Scientist: A site that mixes greasy side chains, backbone hydrogen-bonding groups and scattered charges asks a binder to satisfy each without burying a charge alone. Ours is on N-acyl-L-amino acid amidohydrolase, possibly just one domain of it.

The target sequence: MNQEKARLAGEIKARVNELESQLVAIRRDIHAHPELGFDTLRTASLVTDYLQALGLNPRTGVGRSGVVVDIDGAEPGKTLLLRADMDALPIHEQTGLPFASRYPGKMHACGHDIHTATMLGVATILPHYRQQLKRPGPADIPARGRDARKWR

The starting 64-residue minibinder: QYRRVIRLPKDATLEELLLAVLDAADDLGGAPKVRIFVLNGDSIVIEIGSADDDDPEEFARRFQ

Structure prediction before any mutation:
Amino acid sequence: MNQEKARLAGEIKARVNELESQLVAIRRDIHAHPELGFDTLRTASLVTDYLQALGLNPRTGVGRSGVVVDIDGAEPGKTLLLRADMDALPIHEQTGLPFASRYPGKMHACGHDIHTATMLGVATILPHYRQQLKRPGPADIPARGRDARKWR
Amino acid sequence: QYRRVIRLPKDATLEELLLAVLDAADDLGGAPKVRIFVLNGDSIVIEIGSADDDDPEEFARRFQ
Repeated sequence: MNQEKARLAGEIKARVNELESQLVAIRRDIHAHPELGFDTLRTASLVTDYLQALGLNPRTGVGRSGVVVDIDGAEPGKTLLLRADMDALPIHEQTGLPFASRYPGKMHACGHDIHTATMLGVATILPHYRQQLKRPGPADIPARGRDARKWR
Repeated sequence: QYRRVIRLPKDATLEELLLAVLDAADDLGGAPKVRIFVLNGDSIVIEIGSADDDDPEEFARRFQ
């Protein structure tokens, strides 16, 4: 329903705004400590610790240094898969930013630091919307003004 | 089982991603498990699949 979607969007925006400063700090920490290829243990550890602090159960060592976590659905079956990447590029950062890479020749020039922080935001916020993820299978919804008034 | 990959722009915001996840869940008729991969590679990807049939290691290998 359009009104329900508008209400959810407003609520999500408010929750994103509340979390923004924490996610920015996480993004900037990852940006300052870029890691290349599969050598992403610092970033993976940060991700794992954050997810564990939320009470989730991340798996580590997936595809070498990857991290996987599930946000529970109500029923077995269908899964939505989200992906972000942790790796930086072999580029010397010349931006002069306060959170610029502290490692000569390594930089998050492709925004994977932002994407990683974004996924932590999803893990923080999405559980508040389990009812929208876990829709009750409709009992038979009667047509408006009909005699078929039974939910099933 | 159904798998669906939804790619978003690299500059997609957290709000946009959350709304896309909720829209995808609605398309499924509700109650999906959301599995988040933080890997090594080049994209934000939304993929719809079955948790019972998915091997996280096999999925991660496809994007190595």

Colleague: All structures and outcomes here are computed, not measured, so real binding may differ. Each candidate carries swaps in the binder and is compared with the parent sequence, the best design so far.

Scientist: Take V34L/I36V/G41R. Val34 and Ile36, on the binder's second strand, both touch target Leu82, while loop Gly41 bonds to target Asp85 and Asp87. Is this a weaker or stronger partner?

Colleague: Weaker, by prediction, and no reliable bound arrangement emerges. The strand may need closely fitting side chains, though the added arginine could equally be responsible.

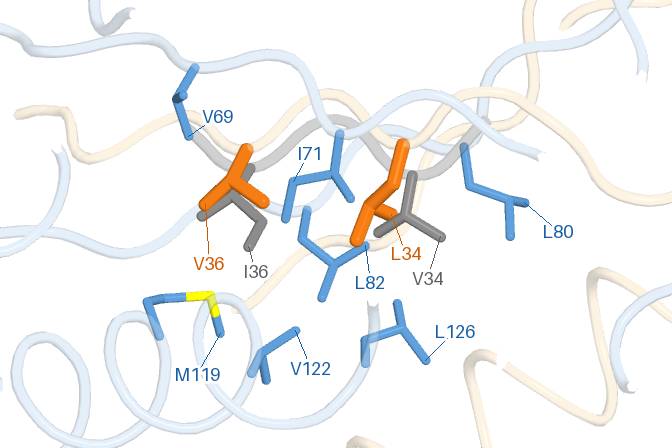
V34L and I36V near target Leu80, Leu82 and Met119, with old side chains gray, new ones orange and target residues blue. Throughout, dashed lines are the polar contacts of just the one model drawn; the text counts only contacts that most of the models share.

Scientist: In L14K/L28Y/E47I, first-helix Leu14 meets target Val16 and Val122, Leu28 meets Leu80, and third-strand Glu47 meets Leu81. Is it true that this binds more poorly?

Colleague: Yes, it is predicted to, and its placement is uncertain. Burying lysine among greasy residues is one plausible cost.

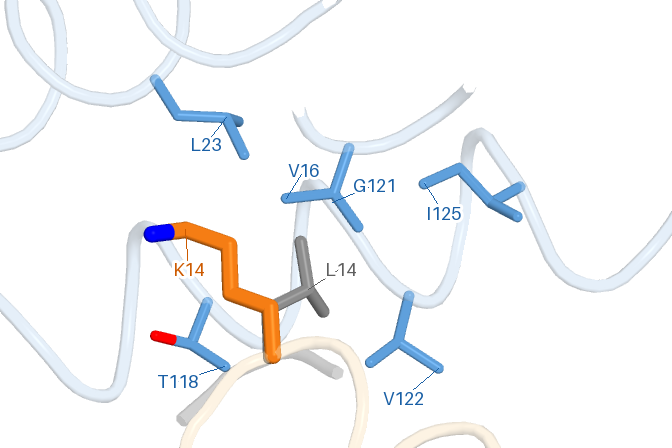
L14K beside target Val16, Thr118 and Val122.

Scientist: Does D23S/Q64K improve the fit? Helical Asp23 forms a salt bridge with target Lys5, and terminal Gln64 touches target Phe38 and Gly63.

Colleague: No, predicted binding is about unchanged. Ser23 loses the bridge and Lys64 only grazes Phe38, suggesting neither original contact is essential.

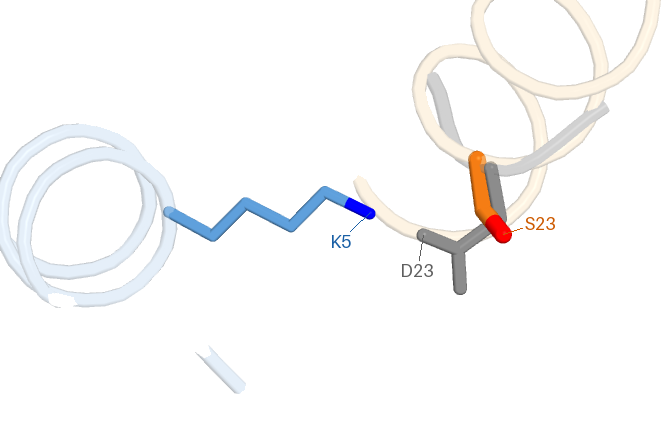
D23S beside target Lys5.

Scientist: With L39I/N40A/S43G, strand residue Leu39 rests on target Arg83, while loop residues Asn40 and Ser43 bond to target Asp85. Weaker or stronger?

Colleague: Neither, the predictions suggest. Ala40 gives up the asparagine's hydrogen bonds, but Ile39 and Gly43 keep their backbone bonds, which may matter more.

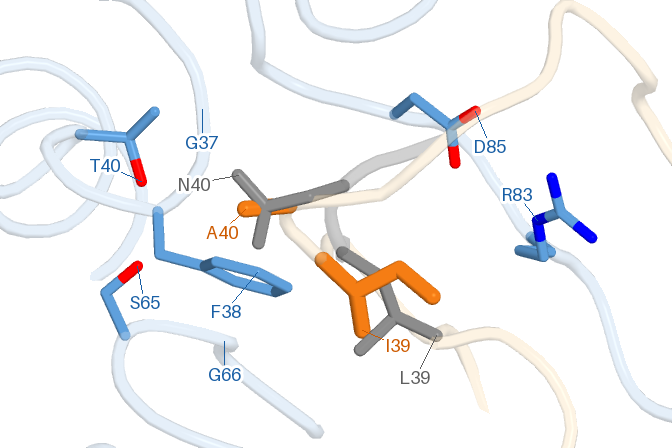
L39I and N40A near target Phe38, Arg83 and Asp85.

Scientist: R35H/F37L alters the second strand, where Arg35 pairs with target Asp70 and Phe37 lies against target Val68, Leu81 and Arg83. Does binding suffer?

Colleague: Yes, in the model, which finds no dependable complex. Shorter side chains might forfeit both the salt bridge and the aromatic packing.

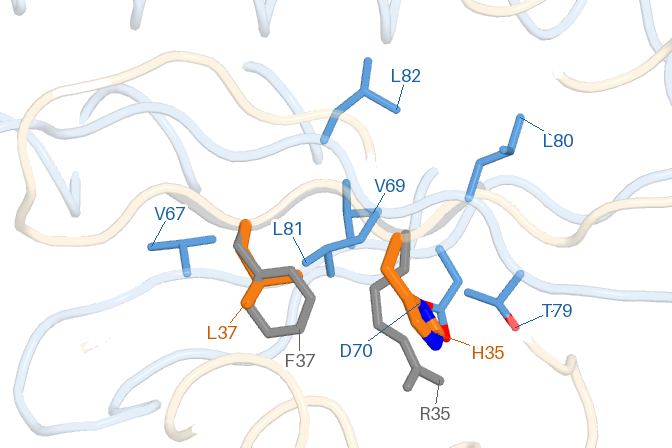
R35H and F37L near target Asp70, Leu81 and Leu82.

Scientist: Does L39F/F63Y improve complementarity? Both old residues touch target Arg83, Phe63 from the binder's second helix.

Colleague: No, computed binding is comparable. Phe39 meets target Gly66 and keeps its backbone bonds, while Tyr63 adds target Leu81. There seems to be room for these rings.

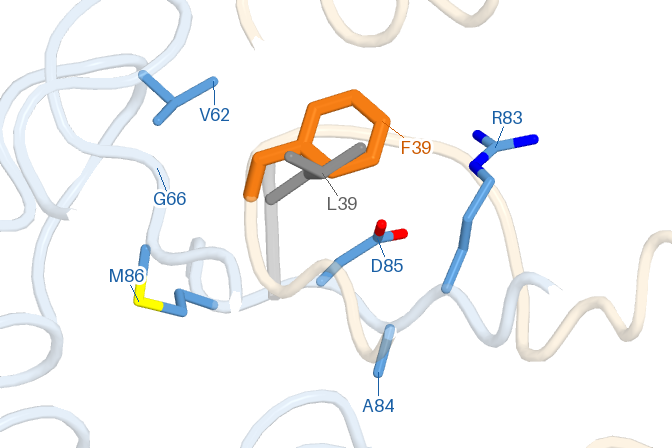
L39F near target Gly66, Arg83 and Met86.

Scientist: Consider L14D/I36P/F37M. Leu14 touches target Val122, Ile36 bonds to target Val69's backbone, and Phe37 covers target Val68. Weaker or stronger?

Colleague: Weaker is the prediction, without a trustworthy structure. Proline lacks the backbone NH used in strand pairing, and aspartate puts charge on a greasy patch; either could hurt.

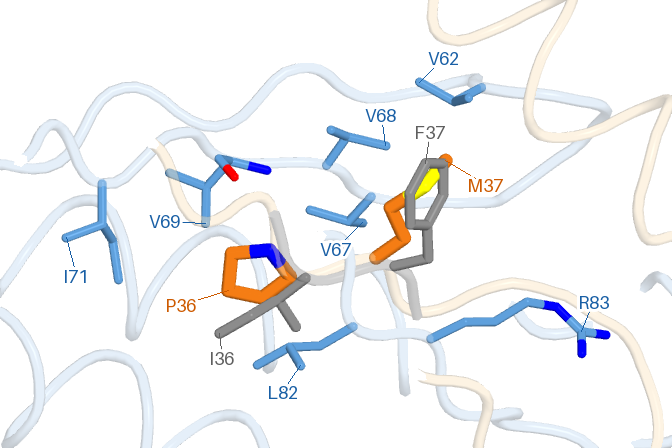
I36P and F37M near target Val68, Val69 and Leu82.

Scientist: In P32E/N40A/S50V, loop Pro32 touches target Leu80 and Leu133, Asn40 bonds to target Gly37 and Thr40, and third-strand Ser50 skims target Lys78. Does this bind more poorly?

Colleague: No, it is predicted to bind far more strongly, and becomes the parent sequence. Glu32 makes backbone bonds with target Gly73 and Lys78, Ala40 contacts target Phe38 and Asp87, and Val50 leans on Lys78. Removing proline frees an NH, and valine suits strands. N40A appeared earlier without benefit, so I suspect the other swaps.

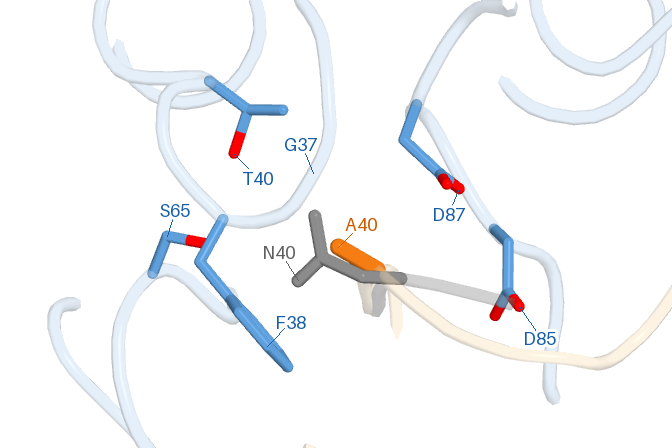
N40A near target Phe38, Thr40 and Asp87.

Scientist: Does F37W/L39F improve the fit? Phe37 touches target Val68 and Leu81, and Leu39 touches target Arg83.

Colleague: No, modelled binding worsens. Trp37 reaches target Val62 but leaves Leu81, while Phe39 adds packing on target Ala84 and Asp85. L39F was tolerated before, so tryptophan's bulk is the likelier problem.

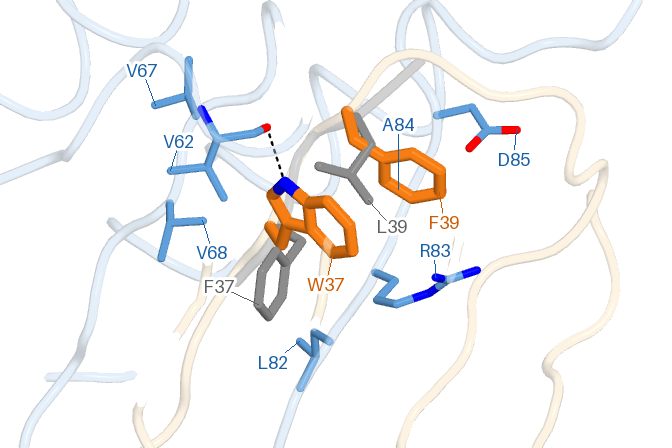
F37W and L39F near target Val62, Val68 and Arg83.

Scientist: For K10R/L28V/S43D, loop Lys10 bonds to target His115, Leu28 touches target Leu80, and Ser43 bonds to target Asp85 and His112. Weaker or stronger?

Colleague: Neither, as computed. Arg10 adds a bond to target Cys110, Val28 shifts to target Lys78, and Asp43 has no lasting contact. Gains and losses may cancel.

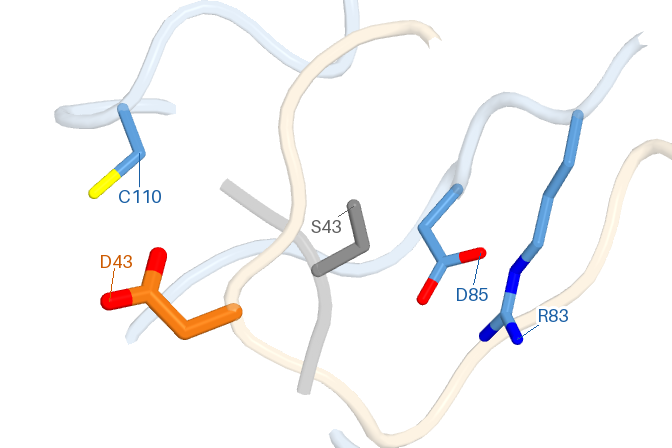
S43D near target Arg83, Asp85 and Cys110.

Scientist: In D26Q/G30A/A31N/G41K, helical Asp26 grazes target Pro136. In the loops, Gly30 skims target Lys78, Ala31 holds target Leu80 and Leu133, and Gly41 bonds to target Asp85 and Asp87. Is binding poorer?

Colleague: Yes, that is the prediction. Gln26 and Ala30 gain packing, but Asn31 leaves both leucines and Lys41 trades the aspartates for target Arg83. These loops may need small residues.

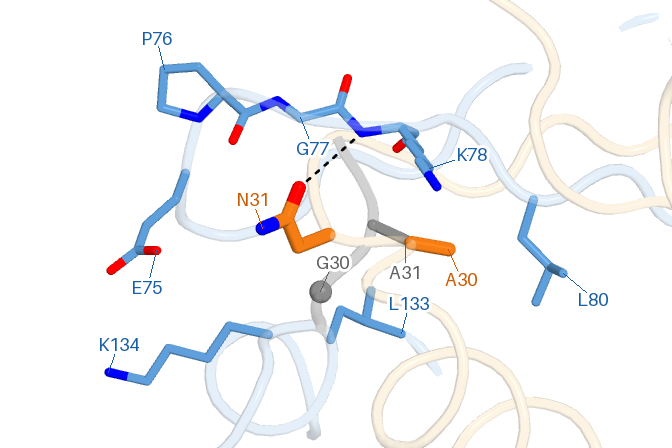
A31N and G30A near target Lys78, Leu80 and Leu133.

Scientist: Does P56A/F63N improve complementarity? In the second helix, Pro56 touches target Val68 and Phe63 touches target Arg83.

Colleague: Yes, predicted binding improves, giving a new parent sequence. Ala56 still meets Val68, and Asn63 bonds to Arg83 through its backbone. These contacts don't explain the gain.

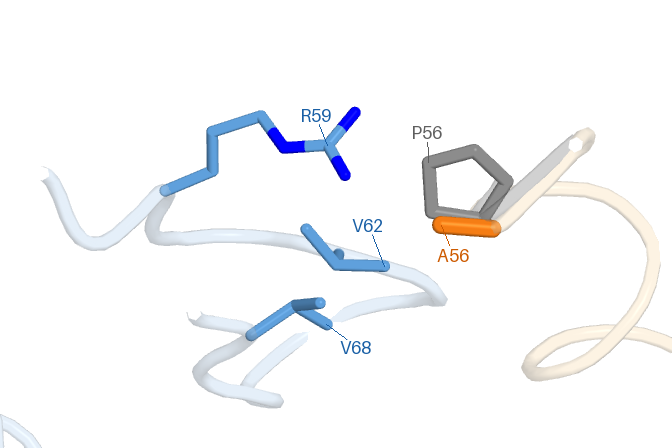
P56A near target Arg59, Val62 and Val68.

Scientist: Take V34K/R35A/L39F/I44A. Val34 nestles among target leucines, Arg35 pairs with target Asp70, Leu39 touches target Arg83, and loop Ile44 touches target Cys110. Weaker or stronger?

Colleague: Far weaker, by prediction, with no credible docking. Burying lysine while removing a salt bridge could destabilize the strand's fit.

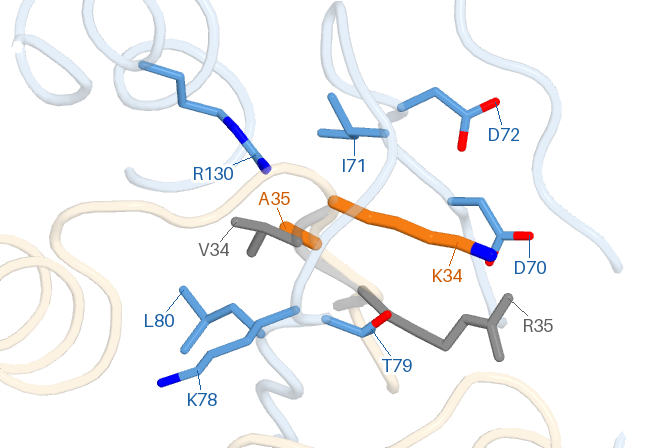
V34K and R35A near target Asp70, Ile71 and Leu80.

Scientist: In K10R/G49L/A56P, Lys10 now only brushes target Cys110 and His115, third-strand Gly49 bonds to target Leu81's backbone, and Ala56 touches target Val68. Does binding suffer?

Colleague: No, it is expected to strengthen, and this becomes the parent sequence. Arg10 bonds to Cys110 and His115, Leu49 adds packing on Leu81, and the restored Pro56 sits loosely. Covering Leu81 with a greasy side chain plausibly helps, though that swap isn't isolated.

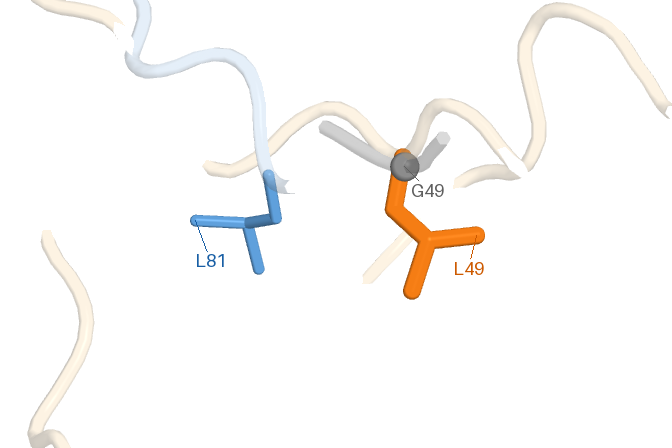
G49L beside target Leu81.

Scientist: Does K33Q/R35V/I48N/Q64I improve the fit? Strand residues Lys33 and Arg35 meet target Asp70, Ile48 touches target Leu80 and Leu82, and Gln64 touches target Phe38.

Colleague: No, computed binding is much worse. Gln33 and Val35 keep backbone pairing but abandon Asp70, Asn48 loses both leucines, and Ile64 leaves Phe38. Backbone bonds alone seem insufficient.

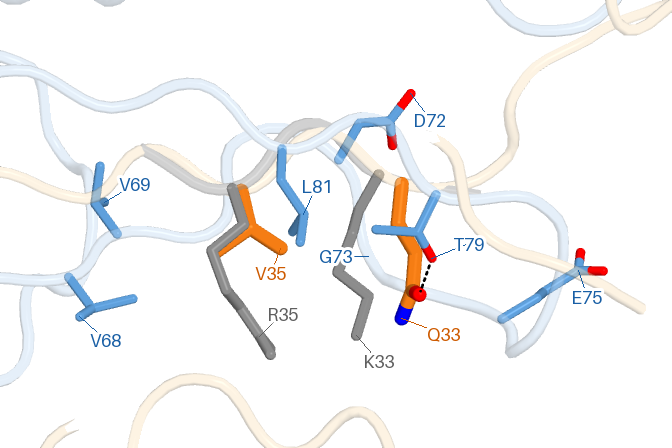
R35V and K33Q near target Val68, Thr79 and Leu81.

Scientist: With Q1R/L28V/A51S, terminal Gln1 has no regular contact, Leu28 touches target Lys78 and Leu80, and strand Ala51 bonds to target Thr79's backbone. Weaker or stronger?

Colleague: Neither, in the predictions. Arg1 stays free, while Val28 and Ser51 preserve those contacts, probably explaining the tie.

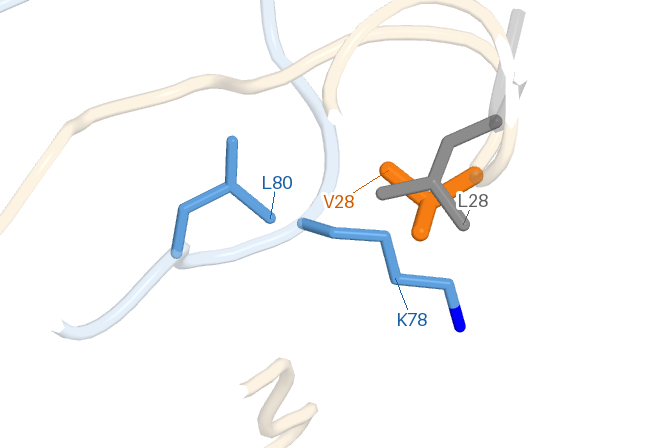
L28V beside target Lys78 and Leu80.

Scientist: In L28V/D42P/S43D/N63F, Leu28 touches target Lys78 and Leu80, loop Asp42 skims target Asp85, and Ser43 and Asn63 meet target Arg83. Is binding poorer?

Colleague: No, it is predicted to be stronger, so these swaps enter the parent sequence. Asp43 forms a salt bridge with Arg83, while Val28, Pro42 and Phe63 largely preserve contacts. Asp43 made no such bridge earlier, so perhaps the neighboring proline positions it.

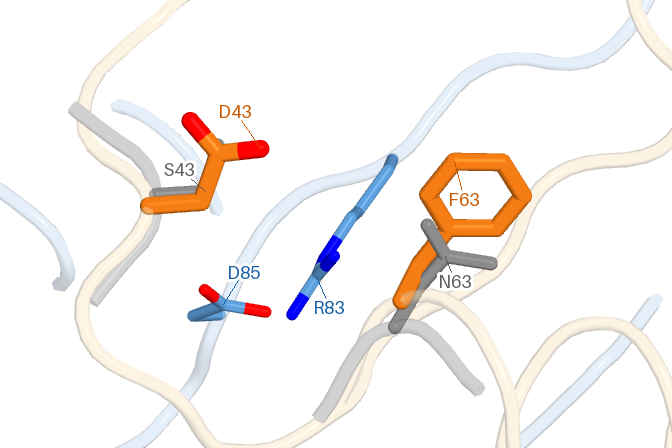
S43D and N63F near target Arg83 and Asp85.

Scientist: Does Y2F/D26Q/E32I improve complementarity? Tyr2, near the terminus, touches target Leu81, Asp26 grazes target Lys5 and Pro136, and Glu32 bonds to target Gly73 and Lys78.

Colleague: No, modelled binding falls sharply. Phe2 keeps Leu81 and Gln26 rests on Pro136, but Ile32 loses the Lys78 bond and its packing on target Pro76 and Gly77. Branching may suit this loop poorly, although D26Q also featured in an earlier decline.

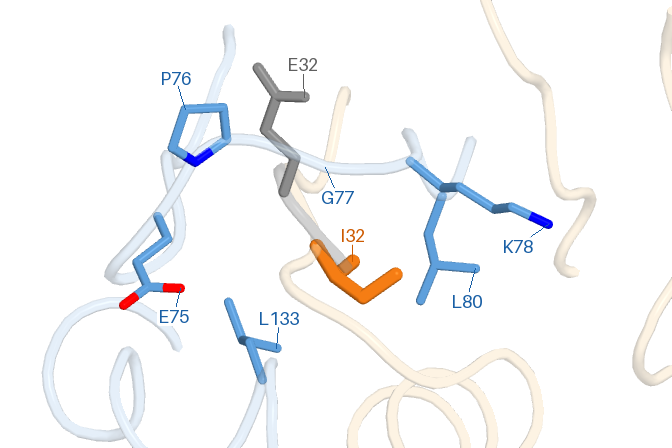
E32I near target Pro76, Gly77 and Lys78.

Scientist: Consider E32R/R35E/L39V/E57Q. Glu32 lies along target Pro76 and Gly77, Arg35 pairs with target Asp70, Leu39 touches target Arg83, and helical Glu57 meets target Val62 and Gly63. Weaker or stronger?

Colleague: Much weaker, by prediction. Arg32 pairs with target Glu75 and Val39 keeps its contacts, but Gln57 disengages. Glu35 finds target Arg59 yet sits near Asp70, so repulsion may contribute.

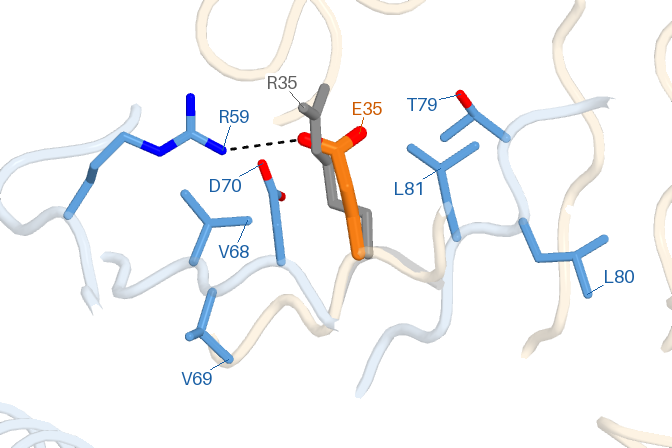
R35E near target Arg59, Val68 and Asp70.

Scientist: Which design is best overall?

Colleague: The parent sequence that took in L28V/D42P/S43D/N63F. It is predicted to bind far better than the start, with a confidently modelled interface.

Its sequence: QYRRVIRLPRDATLEELLLAVLDAADDVGGAEKVRIFVLAGPDIVIEILVADDDDPEEFARRFQ

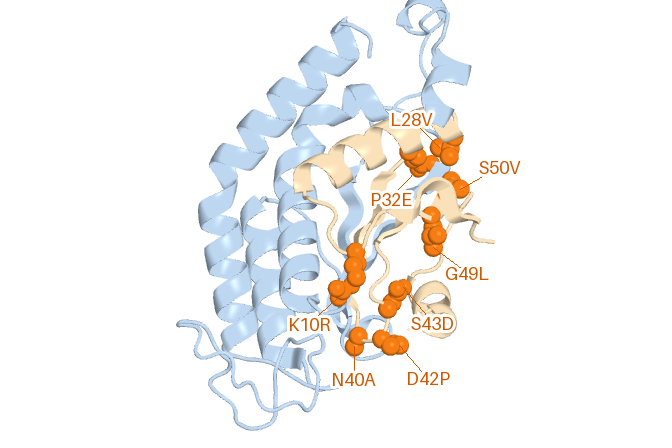
The final complex, with the target pale blue, the binder pale orange and side chains that differ from the start as orange spheres.

Scientist: What does this target want from a binder?

Colleague: The predictions favor a binder strand, residues 33 to 39, that pairs with target strands on both sides. They favor greasy side chains at Val34, Ile36 and Ile48 against target Leu82, at Leu14 against target Val122, and at Leu49 against target Leu81, with a modest ring at Phe37. Charges should be complementary: Arg35 for target Asp70 and, in the right loop setting, Asp43 for target Arg83. Glu32 and Val50 came with the largest predicted gain, while positions 23, 28 and 39 look tolerant.

Because swaps came in groups, each preference is an inference. The predictions argue against charge at 14 or 34, proline at 36, tryptophan at 37, larger residues at 31 or 41, and giving up arginine at 35.